Shaping a nanobody against a sigma-70 factor

A tryptophan, with its broad indole ring, sat among leucine, tyrosine, phenylalanine and methionine side chains on a helical face of the RNA polymerase sigma-70 factor from Cytophagales. That patch and its polar neighbours formed the site for a nanobody design.

The target sequence was: MKPIDDNALYEKVKNGDLAAYEQIFKFHYPGISRYAASIVRDLTIGEEIAQEVLMYIWEKRHQINLNTSLKAYIYSSVKNKCINYIKLELPKLQSTTDLEQISSFTSSGMTTDDTELLKKKIQYAIDQLPEKCRNIFVLSRYGGLTYAEIAEDLEISVKTVENQMSIALKKLKESLSEELKEYRIK

The starting nanobody was: EVQLVESGGGVVQPGRSLRLSCAASGFSFNDFLMHWVRQAPGKGLEWIGNIFGSFGIKYNPSLKSLVTISRDDSTNTLYLQMNSLRAEDTAIYYCARSPLKHWGRPYNLDYFDYWGKGTLVTVSS

In silico complex, binder last:
């Protein structure tokens, strides 16, 4: 892994240096694609968001004034687009959890060790959450948003966010009762 | 003045390869997405793909195995390499450009602000 100097490369980008931009793109694209995909739960949409954010940096290279690091700007931009995608999709995705996926996973047994099994059980339980509370849970735990930020961005009340998080945590606790009791933070 | 001039069309036998060129002037390739689009006789426009730099190439999935898009920044020229040509590839081939902001999204022909006049490719025995 070769580190890059974002600030030095960005100064070259502002002056039209496409080779400097390519270095920024190749370094950041894999990470922000995975970040976006984990939030929106769709690899294709995550890749589109990552590409759009990085292209905007080139397109507006003469107009963007960074008050923070380039990395911080990129991740904030990706987060905001992910939130906008979820807000658009939230009214369309009122559906029940598909329980048939549970049976396919439970038949596989242990893979490597208890830590890896626990991680898989936790991820499976998250995937089984009802869509509305799952999306809010992912924004909080993976996206790092406060309840107030989630409420503002999704145009719902903080009370609704709190309620949906409570539902999510209760369902996860019920699904993982022994595992969560031993590993849960108080 | 913005100009896009396609060349390299003509009659070609099935199974052969052909390379089309698009000479661009009046703007910098680095400020726009460049596209190839085709129109078969009696049919609508079909997007082939686009390119930005040497690393931002996207293709229509149905044509991906047939075509390669490239560009030469020193001559401001866009290329379309087509392989294993079939009769159904007979079409007028256009180059076009669009604003960079659309790169990460599915193409929309309404985004294209300039089009070339096209070059005809006829695939026949």
């Amino acid at each position: 892994m070769k580190p890059i100097d974002d600030n030095a490369l960005y100064e070259k980008v502002k002056n039209g240096d496409l080779a400097a931009y390519e270095q920024i793109f190749k370094f950041h694209y894999p990470g922000i694609s995975r970040y976006a995909a984990s939030i929106v739960r769709d690899l294709t949409i995550g890749e589109e968001i990552a590409q759009e954010v990085l292209m905007y940096i080139w397109e507006k290279r003469h107009q963007i004034n960074l008050n923070t690091s380039l990395k911080a700007y990129i991740y904030s931009s990706v987060k905001n687009k992910c939130i906008n995608y979820i807000k658009l999709e939230l009214p369309k995705l009122q559906s029940t959890t598909d329980l048939e996926q549970i049976s396919s996973f439970t038949s596989s047994g242990m893979t490597t060790d208890d830590t890896e099994l626990l991680k898989k059980k936790i991820q499976y339980a998250i995937d089984q959450l009802p869509e509305k509370c799952r999306n809010i849970f992912v924004l909080s735990r993976y996206g790092g948003l406060t309840y107030a930020e989630i409420a503002e961005d999704l145009e719902i009340s903080v009370k609704t966010v709190e309620n949906q998080m409570s539902i999510a945590l209760k369902k996860l606790k019920e699904s993982l009762s022994e595992e969560l009791k031993e590993y849960r933070i108080k | 003045e913005v100009q896009l001039v396609e060349s390299g069309g003509g009659v070609v036998q099935p199974g052969r390869s052909l390379r089309l060129s698009c000479a661009a002037s009046g703007f910098s390739f680095n400020d726009f997405l460049m596209h190839w689009v085709r129109q078969a006789p009696g049919k609508g426009l079909e997007w082939i793909g686009n390119i930005f730099g040497s690393f931002g190439i996207k293709y229509n999935p149905s044509l991906k195995s047939l075509v390669t898009i490239s560009r030469d920044d020193s001559t401001n020229t866009l290329y379309l390499q087509m392989n294993s040509l079939r009769a159904e590839d007979t079409a007028i081939y256009y180059c076009a450009r669009s604003p960079l902001k659309h790169w990460g999204r599915p193409y929309n022909l309404d985004y294209f602000d300039y089009w070339g006049k096209g070059t005809l490719v006829t695939v026949s025995s």

Every structure, and every verdict on whether binding rose, fell or held, came from computation rather than measurement. Residues were numbered sequentially along each chain, not by an antibody scheme. Each round mutated the best nanobody so far, the incumbent.

Round one changed asparagine 30 to aspartate in CDR1, and the variant scored level with the start. Both residues made a backbone hydrogen bond to target Trp58, a bond that needs no particular side chain. Aspartate also rested against that tryptophan, to no evident benefit, and was not kept.

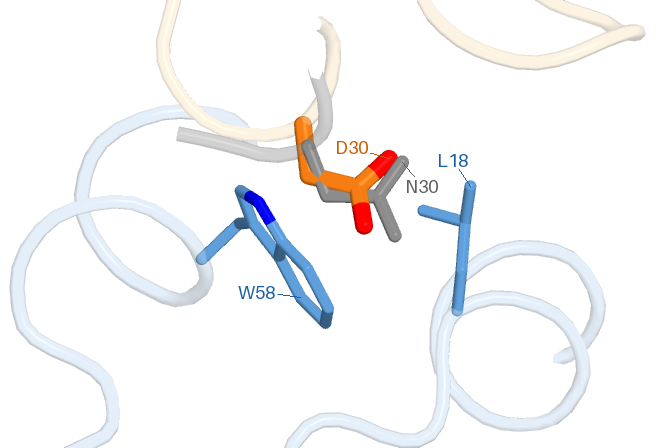
Asparagine 30 to aspartate, with the old side chain gray, the new one orange, and target Leu18 and Trp58 blue. These views use one predicted model apiece and draw its polar contacts as dashes; the description keeps to bonds found in a majority of the models.

Round two combined asparagine 30 to valine with glycine 53 to leucine in CDR2, and scored far above the incumbent. Val30 kept the backbone bond and packed against target Leu18 and Trp58. Where glycine had only grazed Leu18, Leu53 met target Leu18, Tyr21 and Trp58. Leu18 also gained contact with the binder's framework Asp73 and lost it with binder Phe52. Burying more hydrophobic surface probably explained the gain, though neither mutation was tested alone. Both were carried forward.

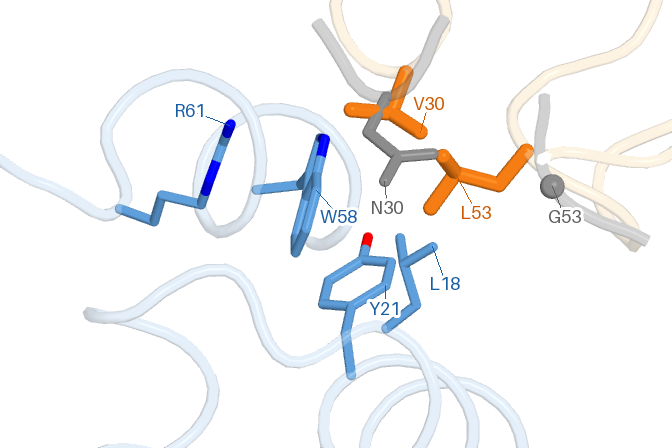
Asparagine 30 to valine and glycine 53 to leucine, with target Leu18, Tyr21, Trp58 and Arg61.

In round three, valine 30 to threonine, leucine 33 to valine and histidine 102 to glycine together scored below the new incumbent. Thr30, shaped like valine but more polar, kept the backbone bond and target Leu18 but stopped packing against Trp58. Also in CDR1, the shorter Val33 hardly reached target Met55, which leucine had covered. Position 102 in CDR3 made no lasting contact either way, so thinner hydrophobic packing was the likely cost.

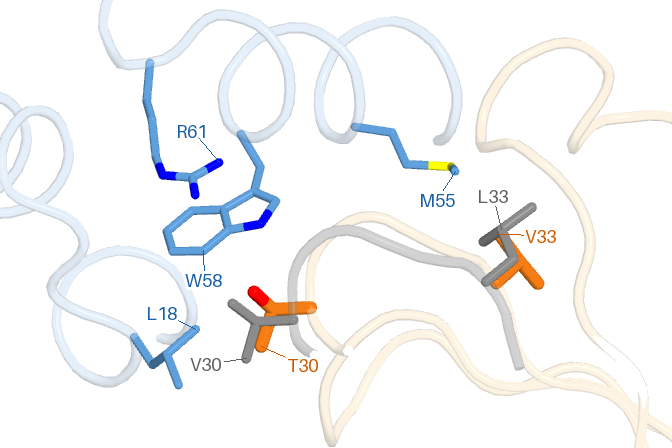
Valine 30 to threonine and leucine 33 to valine, with target Leu18, Met55 and Trp58.

Round four brought aspartate 31 to tryptophan, phenylalanine 52 to valine and phenylalanine 55 to lysine, and scored far below the incumbent. Asp31 in CDR1 had formed a salt bridge with target Arg61. In CDR2, Phe52 had lain against target Tyr21, Met55 and Trp58, and Phe55 against target Tyr21, Glu22 and Phe25. The variant could not be placed reliably, perhaps because a charge pair and two rings went at once.

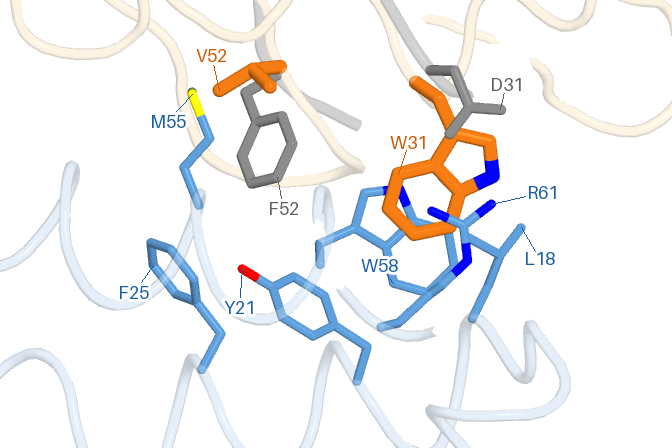
Aspartate 31 to tryptophan and phenylalanine 52 to valine, laid onto the earlier pose, with target Tyr21, Met55, Trp58 and Arg61.

Aspartate 31 to asparagine, phenylalanine 52 to valine and leucine 100 to tyrosine made up round five, which scored far below the incumbent too. The mutations neutralized the partner of target Arg61, removed the ring at 52, and enlarged a CDR3 residue that had fitted against target Met55 and Glu59. No dependable pose emerged. Val52 was common to both setbacks, which made it a suspect without proving the case.

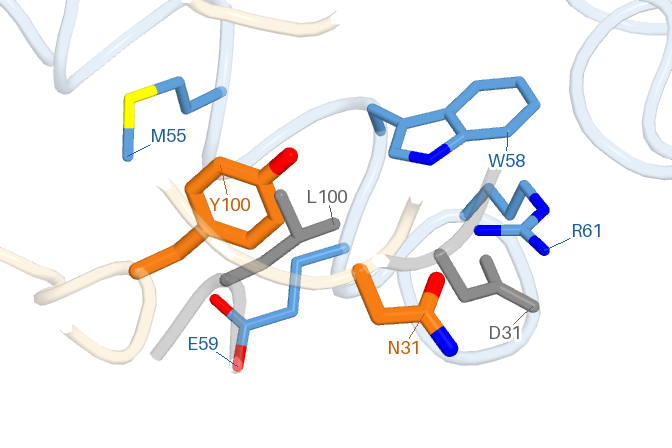
Leucine 100 to tyrosine and aspartate 31 to asparagine, with target Met55, Glu59 and Arg61.

Round six introduced phenylalanine 55 to leucine, glycine 56 to leucine and glycine 104 to histidine, and scored above the incumbent. Leu55 retained target Tyr21, Glu22 and Phe25 and added Lys26. Leu56 reached target Phe25 and Gln51, where glycine had made no steady contact. In CDR3, His104 found no consistent partner, while Trp103 switched from packing against Gln51 to hydrogen bonding with it. The extra nonpolar coverage from CDR2 plausibly helped, but the credit belonged to the set, and all three stayed.

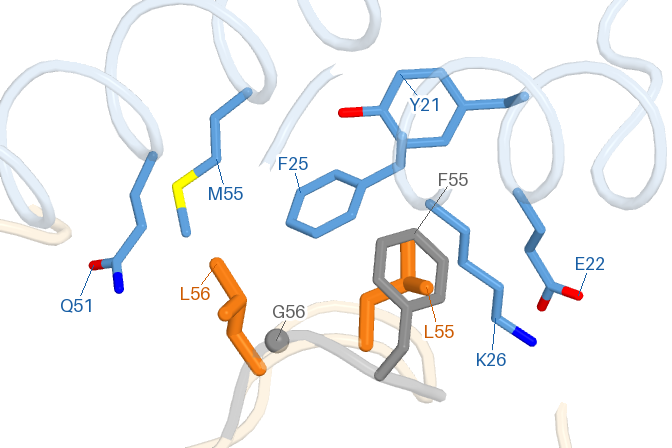
Phenylalanine 55 to leucine and glycine 56 to leucine, with target Tyr21, Glu22, Phe25, Lys26 and Gln51.

Lysine 101 to arginine, in round seven, scored about even with the incumbent. Either positive side chain at this CDR3 position merely brushed target Glu59, apparently too lightly for the swap to matter. Binder Trp103 regained its packing with target Gln51, but the lysine remained.

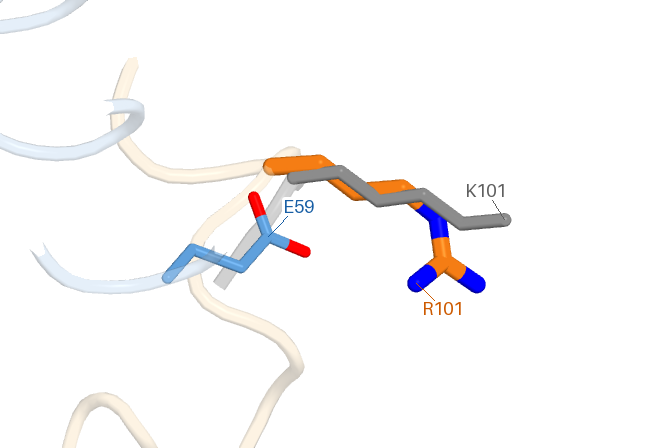
Lysine 101 to arginine, beside target Glu59.

Round eight changed aspartate 31 to glutamate and scored below the incumbent. The salt bridge to target Arg61 survived, but binder Asp73 now lay near target Glu22, placing two negative charges together. The extra methylene may have shifted the fit; keeping the charge was evidently not enough.

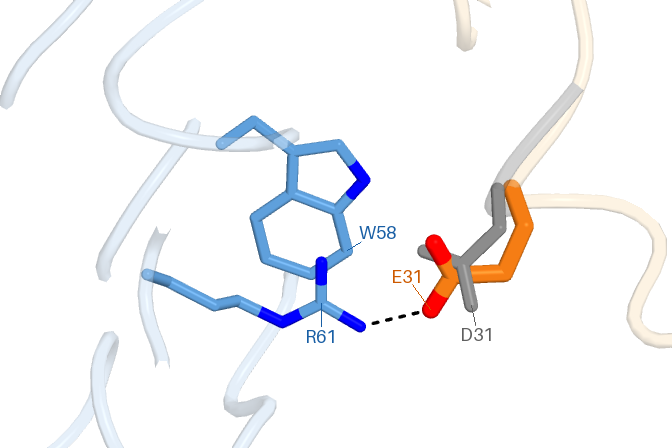
Aspartate 31 to glutamate, with target Trp58 and Arg61.

With leucine 53 to proline, round nine scored far below the incumbent. Leucine had spanned target Leu18, Tyr21 and Trp58, whereas the proline variant had no trustworthy placement. Proline offers less reach, lacks a backbone amide hydrogen and restricts the chain, so it may have cost both the packing and the shape of CDR2.

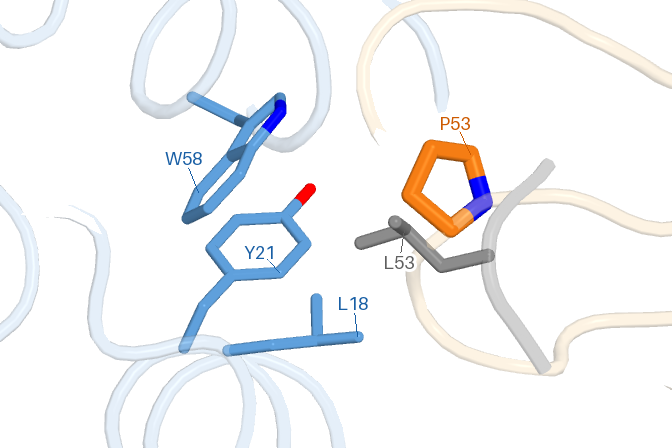
Leucine 53 to proline, with target Leu18, Tyr21 and Trp58.

Round ten paired leucine 56 to glutamate with tryptophan 103 to valine, and the pair scored far below the incumbent. Glu56 hydrogen bonded to target Gln51 but let go of Phe25. Val103 touched target Glu52 and Met55 and lost tryptophan's bond to Gln51. Elsewhere, binder Phe52 picked up target Phe25 and binder Lys58 bonded to Gln51, while binder Leu53 left target Trp58. The new contacts seemingly could not repay the loss of two large hydrophobic side chains.

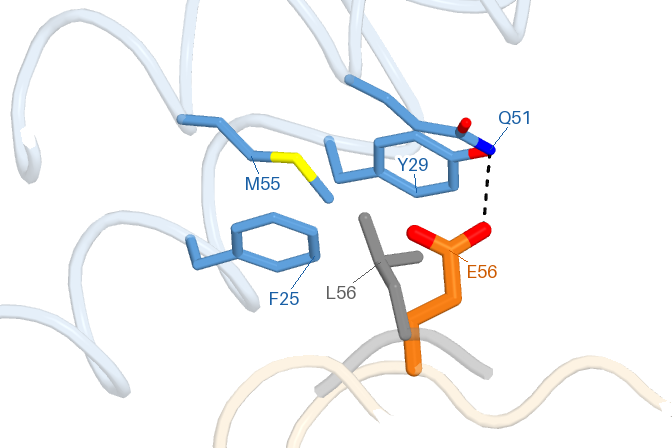
Leucine 56 to glutamate, with target Phe25, Tyr29, Gln51 and Met55.

Round eleven changed tryptophan 103 to phenylalanine, which scored above the incumbent. The smaller ring stayed on target Met55 and gave up the hydrogen bond to Gln51. Binder His104 then packed against that glutamine and bonded to it instead. A more compact aromatic may have made room for its neighbour, and Phe103 was carried forward.

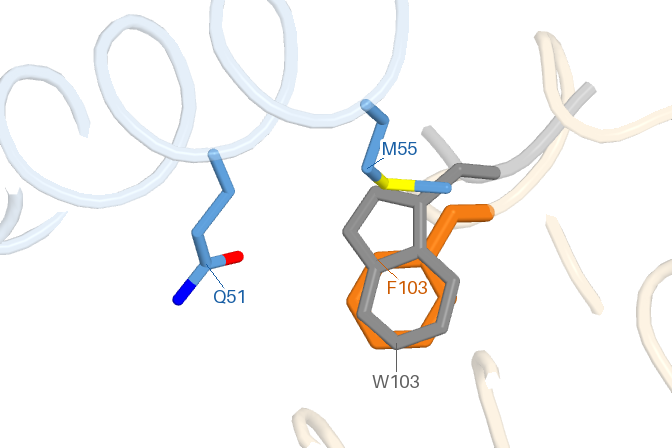
Tryptophan 103 to phenylalanine, with target Gln51 and Met55.

Leucine 55 to tryptophan followed in round twelve and scored below the new incumbent. The indole met the same target residues as leucine, Tyr21, Glu22 and Phe25, while binder Leu53 lost target Trp58. The added bulk found no new partner and may have displaced the loop.

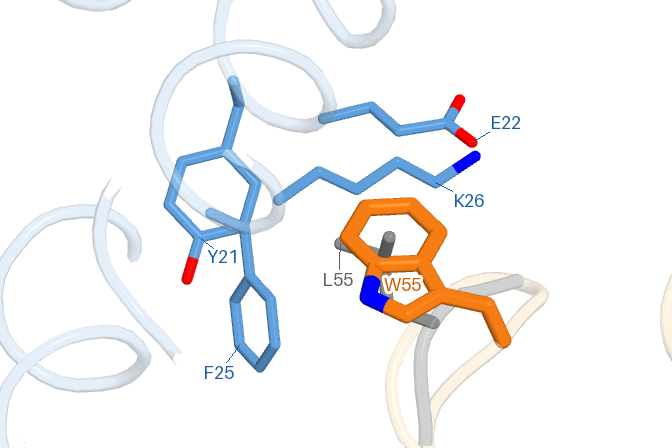
Leucine 55 to tryptophan, with target Tyr21, Glu22, Phe25 and Lys26.

In round thirteen, phenylalanine 52 to tyrosine scored below the incumbent. Tyr52 kept target Tyr21 and Met55, added a hydrogen bond to the former and reached Phe25, but it lost Trp58. Binder Leu56 also lost a contact it had by then made with target Met55. Accommodating the hydroxyl probably drew the ring out of a better hydrophobic seat.

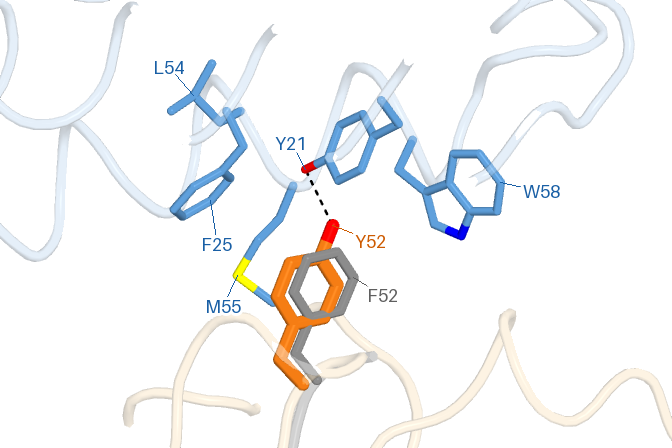
Phenylalanine 52 to tyrosine, with target Tyr21, Phe25, Met55 and Trp58.

Round fourteen joined leucine 33 to histidine with phenylalanine 52 to arginine, and scored far below the incumbent. Leu33 had by now only skimmed target Met55, while Phe52 had nestled among target Tyr21, Met55 and Trp58. A charge in that nonpolar setting seemed the likelier problem, although two mutations and no reliable pose left the question open.

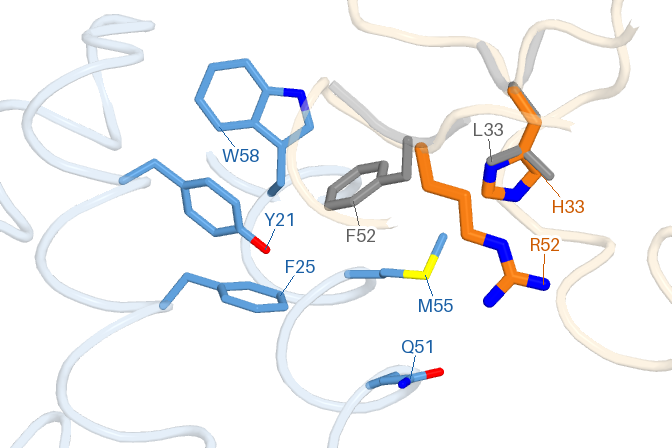
Phenylalanine 52 to arginine and leucine 33 to histidine, laid onto the earlier pose, with target Tyr21, Met55 and Trp58.

Leucine 55 to asparagine, in round fifteen, scored below the incumbent. Asn55 held on to target Phe25 but lost Tyr21 and Glu22. Although close to leucine in size, the polar amide appeared less suited to lying across this partly aromatic surface.

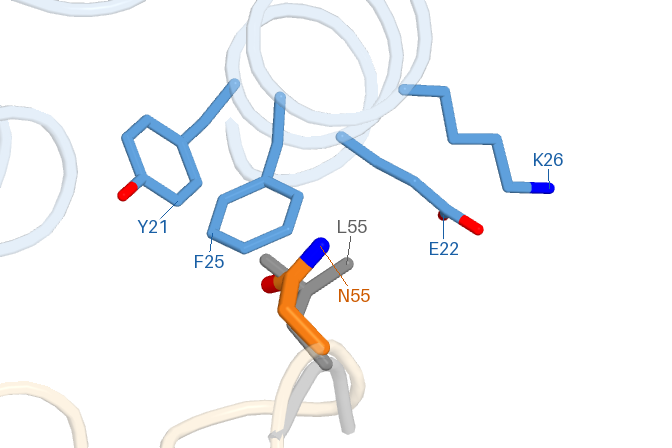
Leucine 55 to asparagine, with target Tyr21, Glu22, Phe25 and Lys26.

Round sixteen tried aspartate 31 to valine with leucine 55 to isoleucine, and the variant scored far below the incumbent. Valine could not form the salt bridge to target Arg61, and isoleucine, branching nearer the backbone, may have fitted less well against target Tyr21, Glu22 and Phe25. The model settled on no convincing arrangement, and the two effects could not be separated.

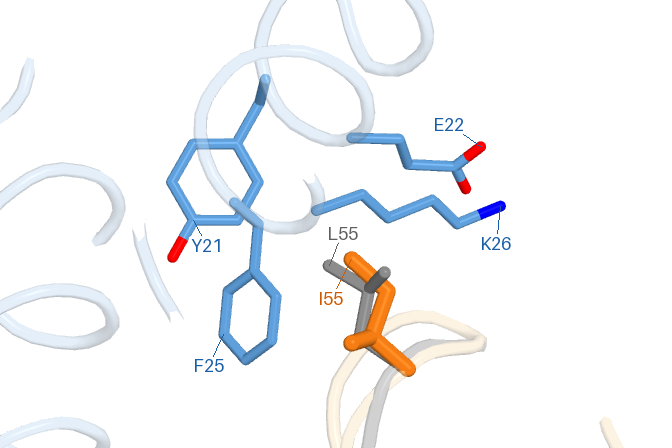
Leucine 55 to isoleucine, laid onto the earlier pose, with target Tyr21, Glu22, Phe25 and Lys26.

The best design was therefore the one from round eleven, carrying Val30, Leu53, Leu55, Leu56, Phe103 and His104. It scored far above the start, and its interface was predicted with confidence.

Its sequence was: EVQLVESGGGVVQPGRSLRLSCAASGFSFVDFLMHWVRQAPGKGLEWIGNIFLSLLIKYNPSLKSLVTISRDDSTNTLYLQMNSLRAEDTAIYYCARSPLKHFHRPYNLDYFDYWGKGTLVTVSS

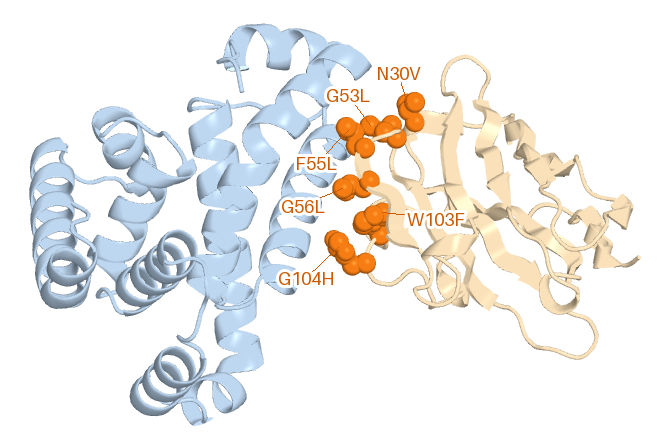
The final complex, with the target pale blue, the binder pale orange, and side chains that differ from the start as orange spheres.

What the predictions favored was close hydrophobic coverage of the target's helical face. Binder Val30 and Leu53 covered target Leu18 and Trp58, and an unsubstituted phenyl ring at binder position 52 sat among target Tyr21, Met55 and Trp58. Medium-sized leucines at binder positions 55 and 56 extended the coverage over target Phe25, while binder Leu100 and Phe103 closed in on Met55. Two polar contacts completed the interface. The short acid of binder Asp31 paired with target Arg61, and binder His104 hydrogen bonded to target Gln51 and the backbone of Glu48.

Single mutations in the binder argued against glutamate at 31, tyrosine at 52, proline at 53, tryptophan or asparagine at 55, and tryptophan in place of phenylalanine at 103. Combined mutations suggested, less firmly, avoiding charges at 52, 55 and 56, small side chains at 52 and 103, and loss of the acid at 31. For predicted binding to this target, keeping the nonpolar packing intact appeared to matter more than adding a hydrogen bond.